The target is a helix-turn-helix domain protein from Kutzneria, and the sequence used may be one domain of it. The site is mostly helical, with hydrophobic side chains flanked by several arginines and glutamates.

Target sequence: MHESRDTESATFGALADPSRRAVLRLLSEHPELTASQIAAGFHHIGRTAVSTHLRILREAGLVQERRQGRFRLYSLRTRPVEEAVTVLSRLVTTHRHQPHHRVEQPIRLTGG

Starting minibinder, 67 residues: MEELIKELEEAIEELEKINSETAEIVRTLSIIFMYAYRKRGKYSERIERILKLLKEIYKELLEEAEQ

This is the structural model for those sequences.
């Protein structure tokens, strides 16, 4: 199996939106929040948009949903984020082992 | 471990100087894992390893931005 690319792609796609990043940061400050509580933390993100963001984040595995009575509580999950960090670190490490691709100045373009 | 967390907190502040989506993603990931560390991190080598990886990523982003 060539690294869980579906999970990695979903995680980075979920992180590519500023509003979803803001939701994640809010959840990092609190153990659990309802969708209404999350929406109350933002003036320009409506409740429907928050619900959509939470669905995307849940499908990417970045948040989990727990029912307590009739309320749905959302909290962070870190496992898929760990995999995304590992992938990103490998890309950075590979780049660092091959520094010659920085071409702001032509140094040895033919010595590949 | 407490040294790693302090270094990441400083890196988060420095990442605010970098206006790129990648830096914003790395900053978000760092905040999430520092939260995980505060909850249970001193009992998890996995969280520590992830924080070290984030530190390496941060160094590369700052180096590229300064060039």
């Amino acid at each position: 199996m060539h690294e869980s690319r579906d999970t990695e792609s979903a995680t980075f796609g979920a992180l590519a939106d500023p509003s979803r990043r803001a939701v994640l940061r809010l959840l990092s400050e609190h153990p659990e929040l309802t969708a209404s509580q999350i929406a109350a933390g933002f003036h320009h993100i409506g409740r429907t948009a928050v619900s959509t963001h939470l669905r995307i984040l849940r499908e990417a595995g970045l948040v989990q949903e727990r029912r307590q009575g009739r309320f749905r509580l959302y909290s962070l999950r870190t496992r898929p984020v760990e995999e995304a960090v590992t992938v990103l670190s490998r890309l950075v490490t590979t780049h660092r082992h091959q520094p010659h691709h920085r071409v702001e100045q032509p140094i040895r373009l033919t010595g590949g | 471990m407490e040294e790693l967390i302090k270094e990441l907190e400083e890196a988060i502040e420095e990442l605010e100087k970098i206006n790129s989506e990648t830096a914003e993603i790395v900053r978000t990931l760092s905040i999430i894992f520092m939260y995980a560390y505060r909850k249970r991190g001193k009992y998890s080598e996995r969280i520590e390893r992830i924080l070290k990886l984030l530190k390496e990523i941060y160094k590369e982003l700052l180096e590229e931005a300064e060039q």

At the start, the binder's second helix meets target residues between L15 and S28 and between L76 and V85, while its third helix follows the target from R79 to R96. All structures and outcomes here come from computational prediction, and none is measured. Each variant is made from the working design, meaning the best one so far, and compared with it.

## E64S

Imagine a binder that differs from the starting design only by E64S. How would its affinity compare?

Its predicted affinity is roughly unchanged. Position 64 lies near the end of the binder's third helix, where neither glutamate nor serine keeps a steady contact with the target. The mutation is not kept.

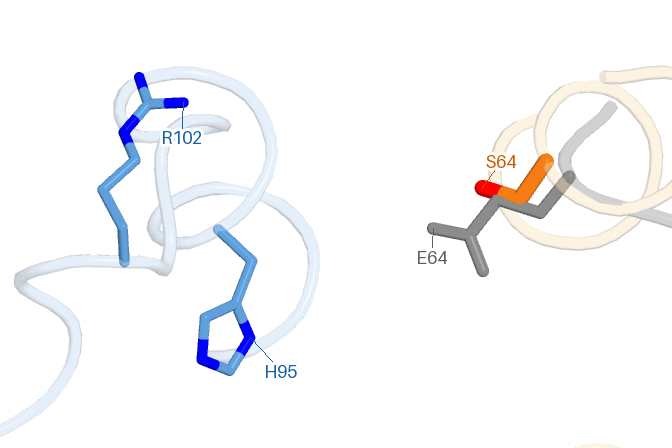
E64S is shown with target H95 and R102, with the old side chain in gray, the new one in orange and target residues in blue. Each close-up shows one of several predicted models, with close polar atoms joined by dashes; the discussion ignores those that don't recur across predictions.

## E24R, I31Q and L53W

Do E24R, I31Q and L53W together raise binding?

They don't; predicted binding falls sharply, and they are dropped. Beforehand, binder E24 forms a salt bridge with target R21, I31 rests against target R25, and L53 meets target V85 and S89. The variant cannot be placed reliably. Charge repulsion, lost hydrophobic contact and crowding are all plausible, but cannot be separated.

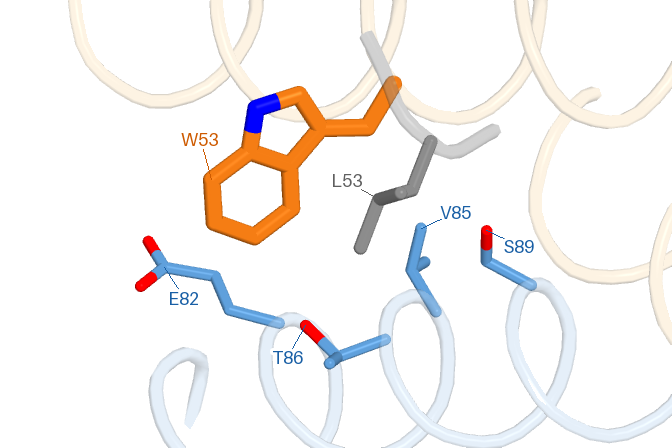
L53W is shown with target E82, V85, T86 and S89.

## L53T

Does the L53T variant show enhanced affinity over the working design?

No, its computed affinity is comparable, so leucine stays. Threonine on the third helix still touches target V85 but no longer reaches S89, which suggests that this position does not need a large hydrophobic side chain.

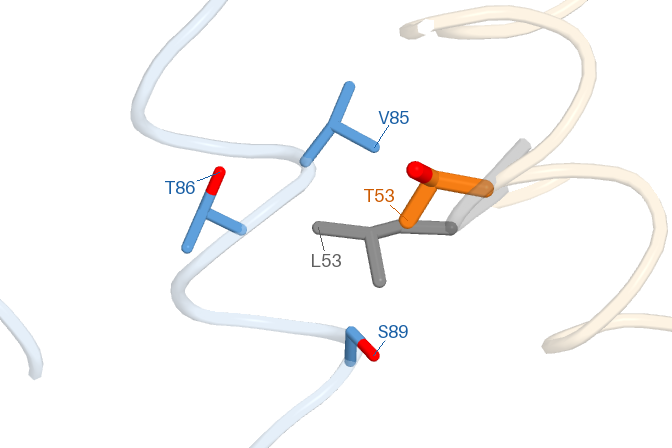
L53T is shown with target V85, T86 and S89.

## R46Y

Suppose the only mutation is R46Y. How would affinity compare?

It is predicted to be lower, so arginine stays. On the third helix, binder R46 forms a salt bridge with target E82, despite lying near the like charge of target R79. Tyrosine cannot supply that ion pair, a possible cause of the loss, although the variant's pose is uncertain.

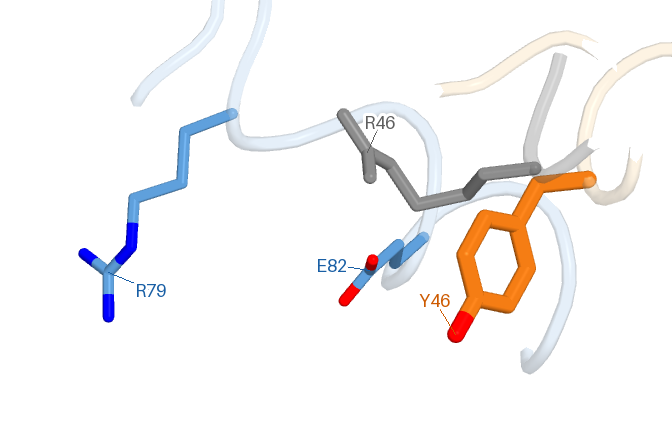
R46Y is shown with target R79 and E82.

## I25S, F33Y and R46K

Does combining I25S, F33Y and R46K raise binding?

It doesn't; modelled binding is far weaker, and the set is discarded. In the working design, I25 touches target L15, and F33 lies against target T78, V81 and E82. The mutations add hydroxyl groups at both hydrophobic contacts and reshape the salt-bridge partner of target E82. With no dependable pose, any of the three could be responsible.

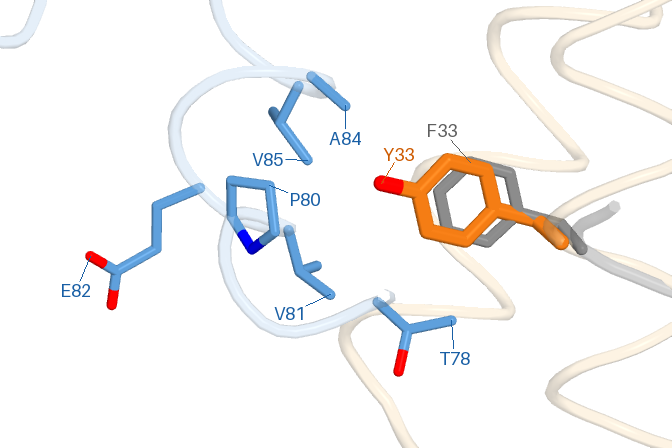
F33Y is shown with target T78, P80, V81, E82, A84 and V85.

## E24Q

Does the E24Q variant show enhanced affinity?

Yes, predicted affinity is greatly enhanced, and this becomes the working design. Glutamate on the second helix forms a salt bridge with target R21, whereas the similarly sized but neutral glutamine only grazes it. Next door, binder I25 gains contact with target F12. Better hydrophobic seating may contribute, but the contacts do not fully explain so large a gain.

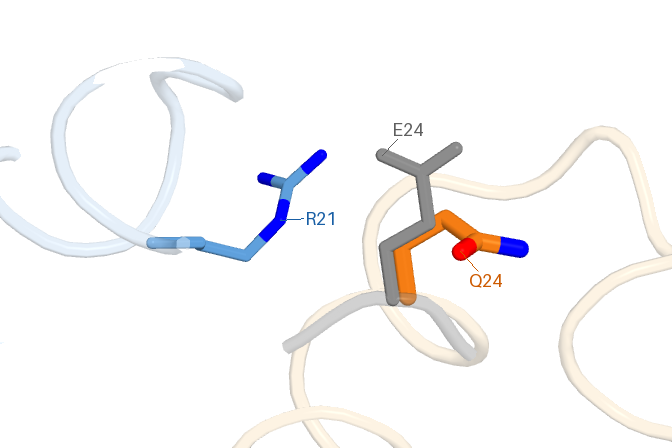
E24Q is shown with target R21.

## Y35N

Picture the new working design with Y35N added. How would its affinity compare?

It is predicted to be higher, and Y35N is carried forward. The tyrosine lies against target S28 and E29, hydrogen bonding to the backbone of E29. Asparagine bonds to S28 instead, and binder I32 gains contact with target V81. A shorter polar side chain may let the second helix settle more snugly.

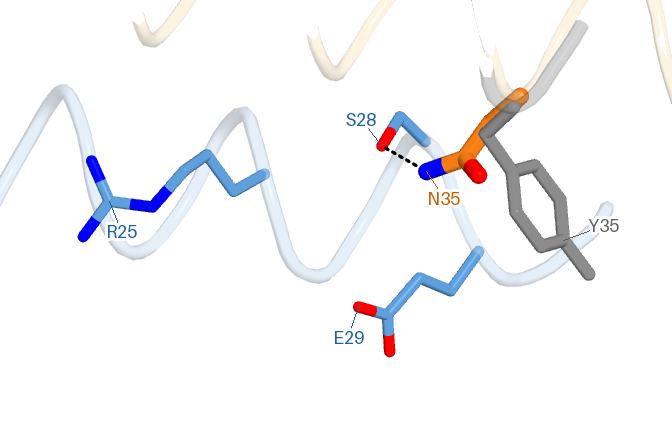
Y35N is shown with target R25, S28 and E29.

## K39G, I50H and I57Y

Do K39G, I50H and I57Y raise binding?

They don't; computed binding drops steeply, and none is kept. Glycine loses the lysine's hydrogen bond to the backbone of target S28. Histidine retains contact with target E82 and V85 and adds a bond to the E82 backbone, while tyrosine reaches target V92 as well as L88 and S89. The lost bond, a more flexible helix or polar groups on a hydrophobic surface may outweigh these additions.

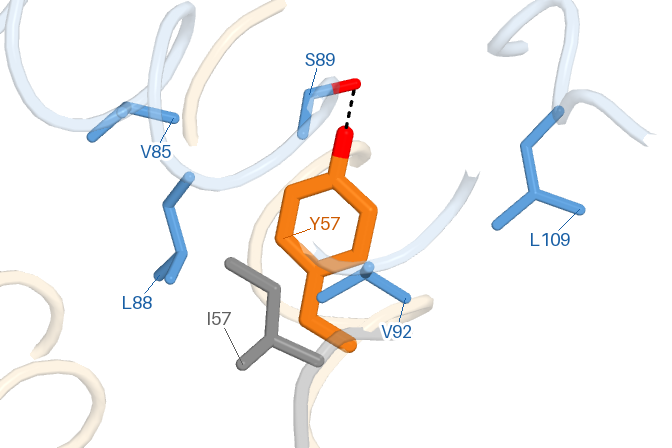
I57Y is shown with target V85, L88, S89, V92 and L109.

## Q24E, F33L and K39F

Does a variant with Q24E, F33L and K39F show enhanced affinity?

No, predicted affinity is much diminished, and the variant is set aside. Binder F33 touches target V81, E82 and V85, but leucine reaches only V81. Phenylalanine at 39 trades the bond to target S28 for contact with E29. Binder L29 gains contacts while R46 and L53 lose some. Undoing the favorable E24Q probably contributes, though its share is unclear.

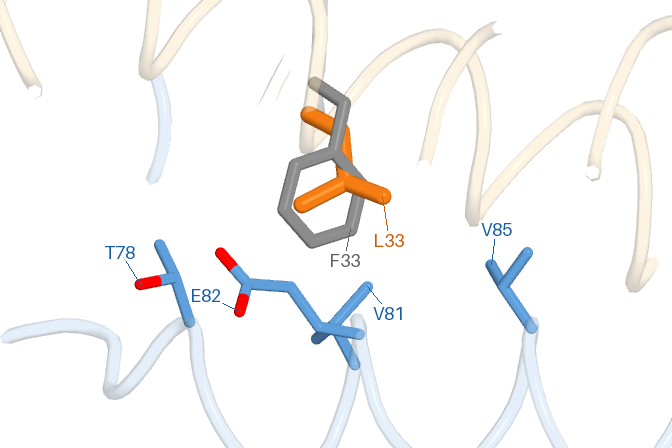
F33L is shown with target T78, V81, E82 and V85.

## I25K, I50V and L54M

Imagine introducing I25K, I50V and L54M together. How would affinity compare?

It is expected to be far lower, so the working design stands. Binder I25 sits against target F12 and L15, while binder I50 and L54 both meet target V85. Lysine would bring a charge to the first patch, and the other mutations would alter the fit at the second. This remains inference, since the variant has no reliable placement.

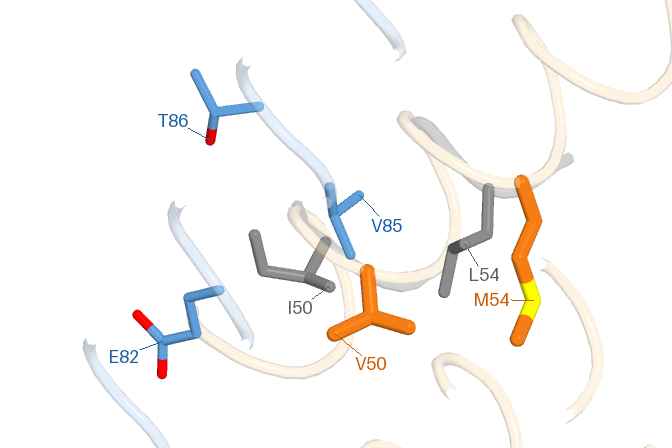
I50V and L54M are laid onto the earlier design's pose, with target E82, V85 and T86.

## T22G, K39R and E60V

Do T22G, K39R and E60V raise binding?

They don't; predicted binding is flat, and they are not adopted. Binder position 22 has no stable target contact either way. Arginine at 39 exchanges the bond to target S28 for contact with P31, and valine at 60 touches target R96 as well as V92. The effects may be small or may cancel.

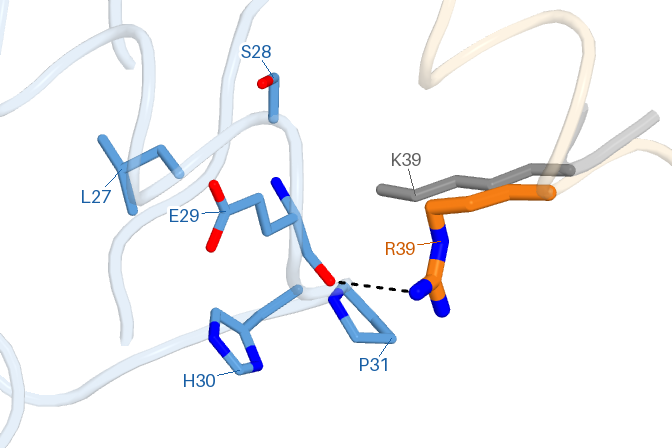
K39R is shown with target L27, S28, E29, H30 and P31.

## R46L, I50F and I57A

Is affinity enhanced in a variant carrying R46L, I50F and I57A?

No, modelled affinity is greatly diminished, and these third-helix mutations are dropped. Leucine touches target E82 without complementing its charge, phenylalanine meets target V85 and L88 instead of E82 and V85, and alanine loses the isoleucine's hold on target L88 and S89. The binder shifts, and its L29 leaves target V85. Redistributing bulk along this helix may spoil the fit.

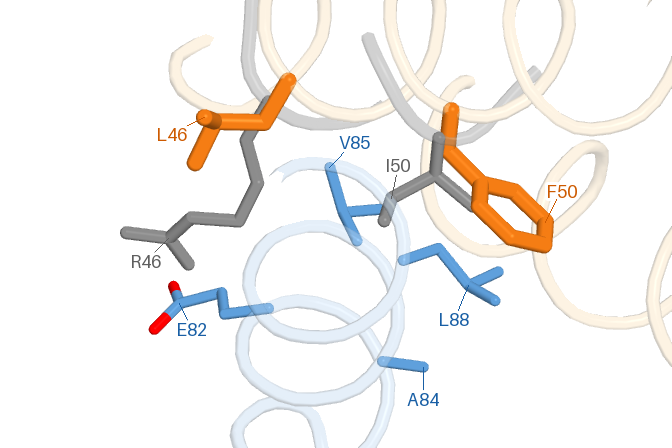
I50F and R46L are shown with target E82, A84, V85 and L88, with the old binder laid onto the new pose.

## L29M, L53K and E60I

Consider a variant that differs by L29M, L53K and E60I. How would its affinity compare?

It is predicted to be higher, and all three join the working design. Both original leucines touch only target V85. Methionine extends that contact to target V81 and A84, while lysine adds target S89 and a hydrogen bond to T86. Isoleucine at 60 adds target R96 to the existing V92 contact.

Binder R46 also gains a hydrogen bond to target T78, and binder F33 trades target V85 for T78. Long, flexible side chains may follow this surface better, but no single mutation can take the credit.

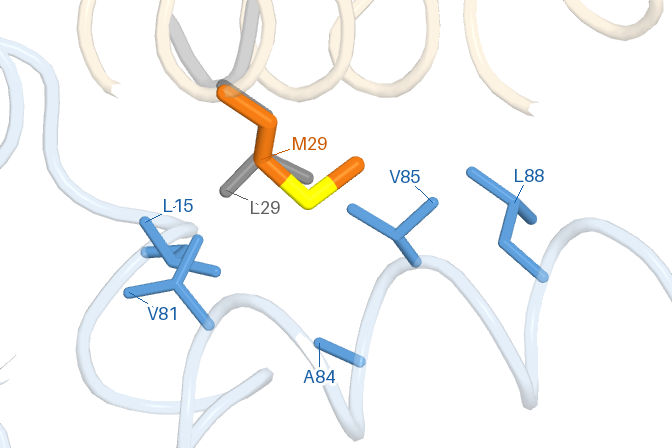
L29M is shown with target L15, V81, A84, V85 and L88.

## Q24E

Does Q24E on its own raise binding?

It doesn't; it lowers predicted binding greatly, so glutamine stays. Either side chain only brushes target R21, and binder R46 loses its bond to target T78. The local contacts explain little, but the preference for glutamine over glutamate now holds in two different backgrounds.

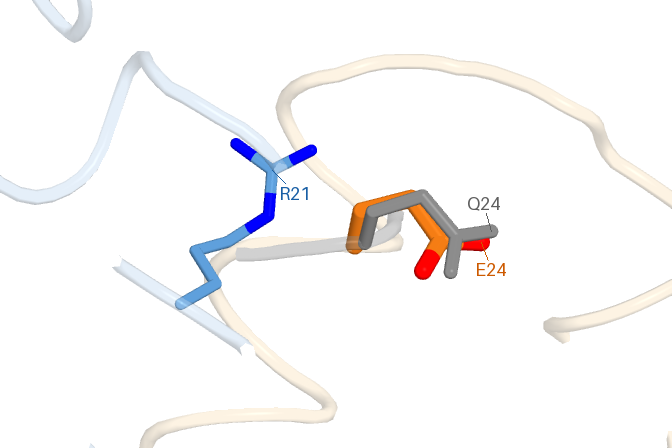
Q24E is shown with target R21.

## I31T

Does the I31T variant show enhanced affinity?

No, computed affinity is diminished, and isoleucine is retained. Both side chains touch target R25, and binder Q24 even gains contact with target R21. The smaller, more polar threonine probably covers the hydrocarbon stem of R25 less well.

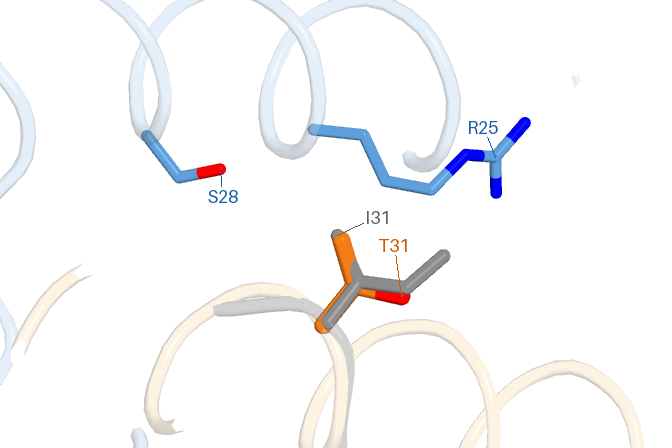
I31T is shown with target R25 and S28.

## I60W

Imagine changing the working design only by I60W. How would affinity compare?

It is predicted to be about the same, and the mutation is not kept. Tryptophan preserves the contacts with target V92 and R96 and adds H95, while binder R46 loses its bond to target T78. This edge of the interface seems to accept bulk without rewarding it.

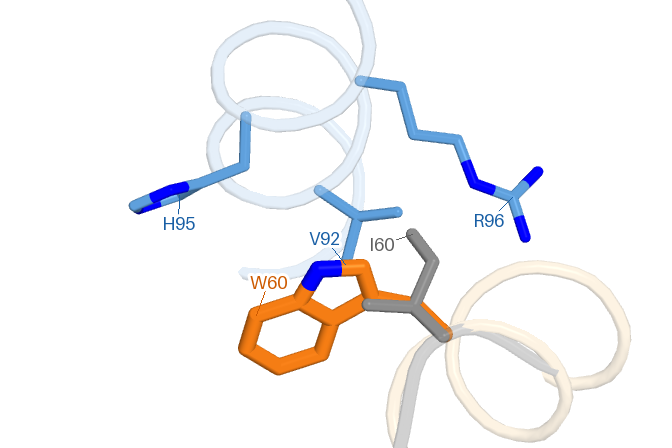
I60W is shown with target V92, H95 and R96, with the old binder laid onto the new pose.

## Q24F

Does Q24F raise binding?

It doesn't; predicted binding is far weaker, and glutamine remains. Where glutamine skims target R21, phenylalanine presses against target F12, L15, A16 and R21. The pose moves, creating some contacts but costing binder T28 its hydrogen bond to target R25 and binder E21 its contact with target A16. The ring may find room only by displacing the second helix.

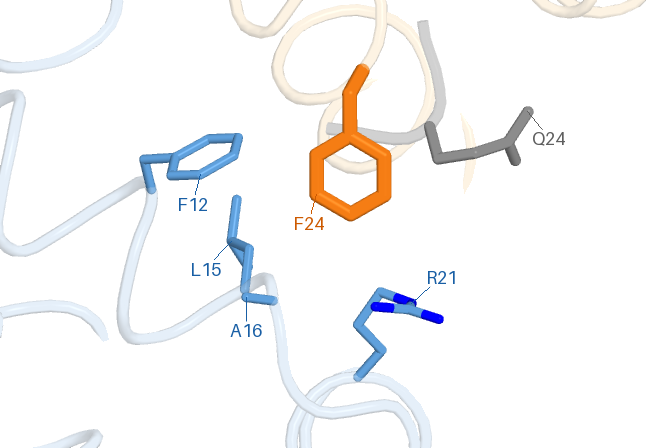
Q24F is shown with target F12, L15, A16 and R21.

## What this target wants

The best design carries E24Q, L29M, Y35N, L53K and E60I. Its interface is modelled with confidence, and it is predicted to bind far better than the starting design.

Final sequence: MEELIKELEEAIEELEKINSETAQIVRTMSIIFMNAYRKRGKYSERIERILKKLKEIYKILLEEAEQ

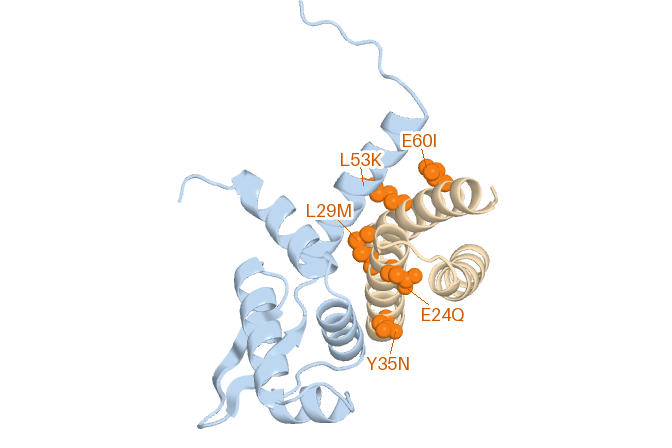
The whole final complex is shown with the target in pale blue, the binder in pale orange and the side chains that differ from the start as orange spheres.

The predictions favor a hydrophobic core in which binder M29, I32, F33, I50 and L54 cover the surface around target V81 and V85. Binder I25 extends it toward target L15, I57 toward target L88, and I31 along target R25. Of these positions, only 31 is tested alone, so support for the rest comes from contacts and combined mutations.

Around that core, they favor neutral amides at binder positions 24 and 35: glutamine near target R21 and asparagine bonded to target S28. Arginine at 46 suits target E82, and lysine at 39 reaches the target backbone at S28 and H30. Binder positions 53 and 60 appear more permissive, with lysine and isoleucine belonging to a favorable combination.

The predictions argue against glutamate or phenylalanine at binder position 24, threonine at 31 and tyrosine at 46. They also disfavor the tested combinations that make the core more polar or substantially rearrange its bulk. An extra contact or a salt bridge is not enough to justify a mutation, since the fit of both helices appears to matter more.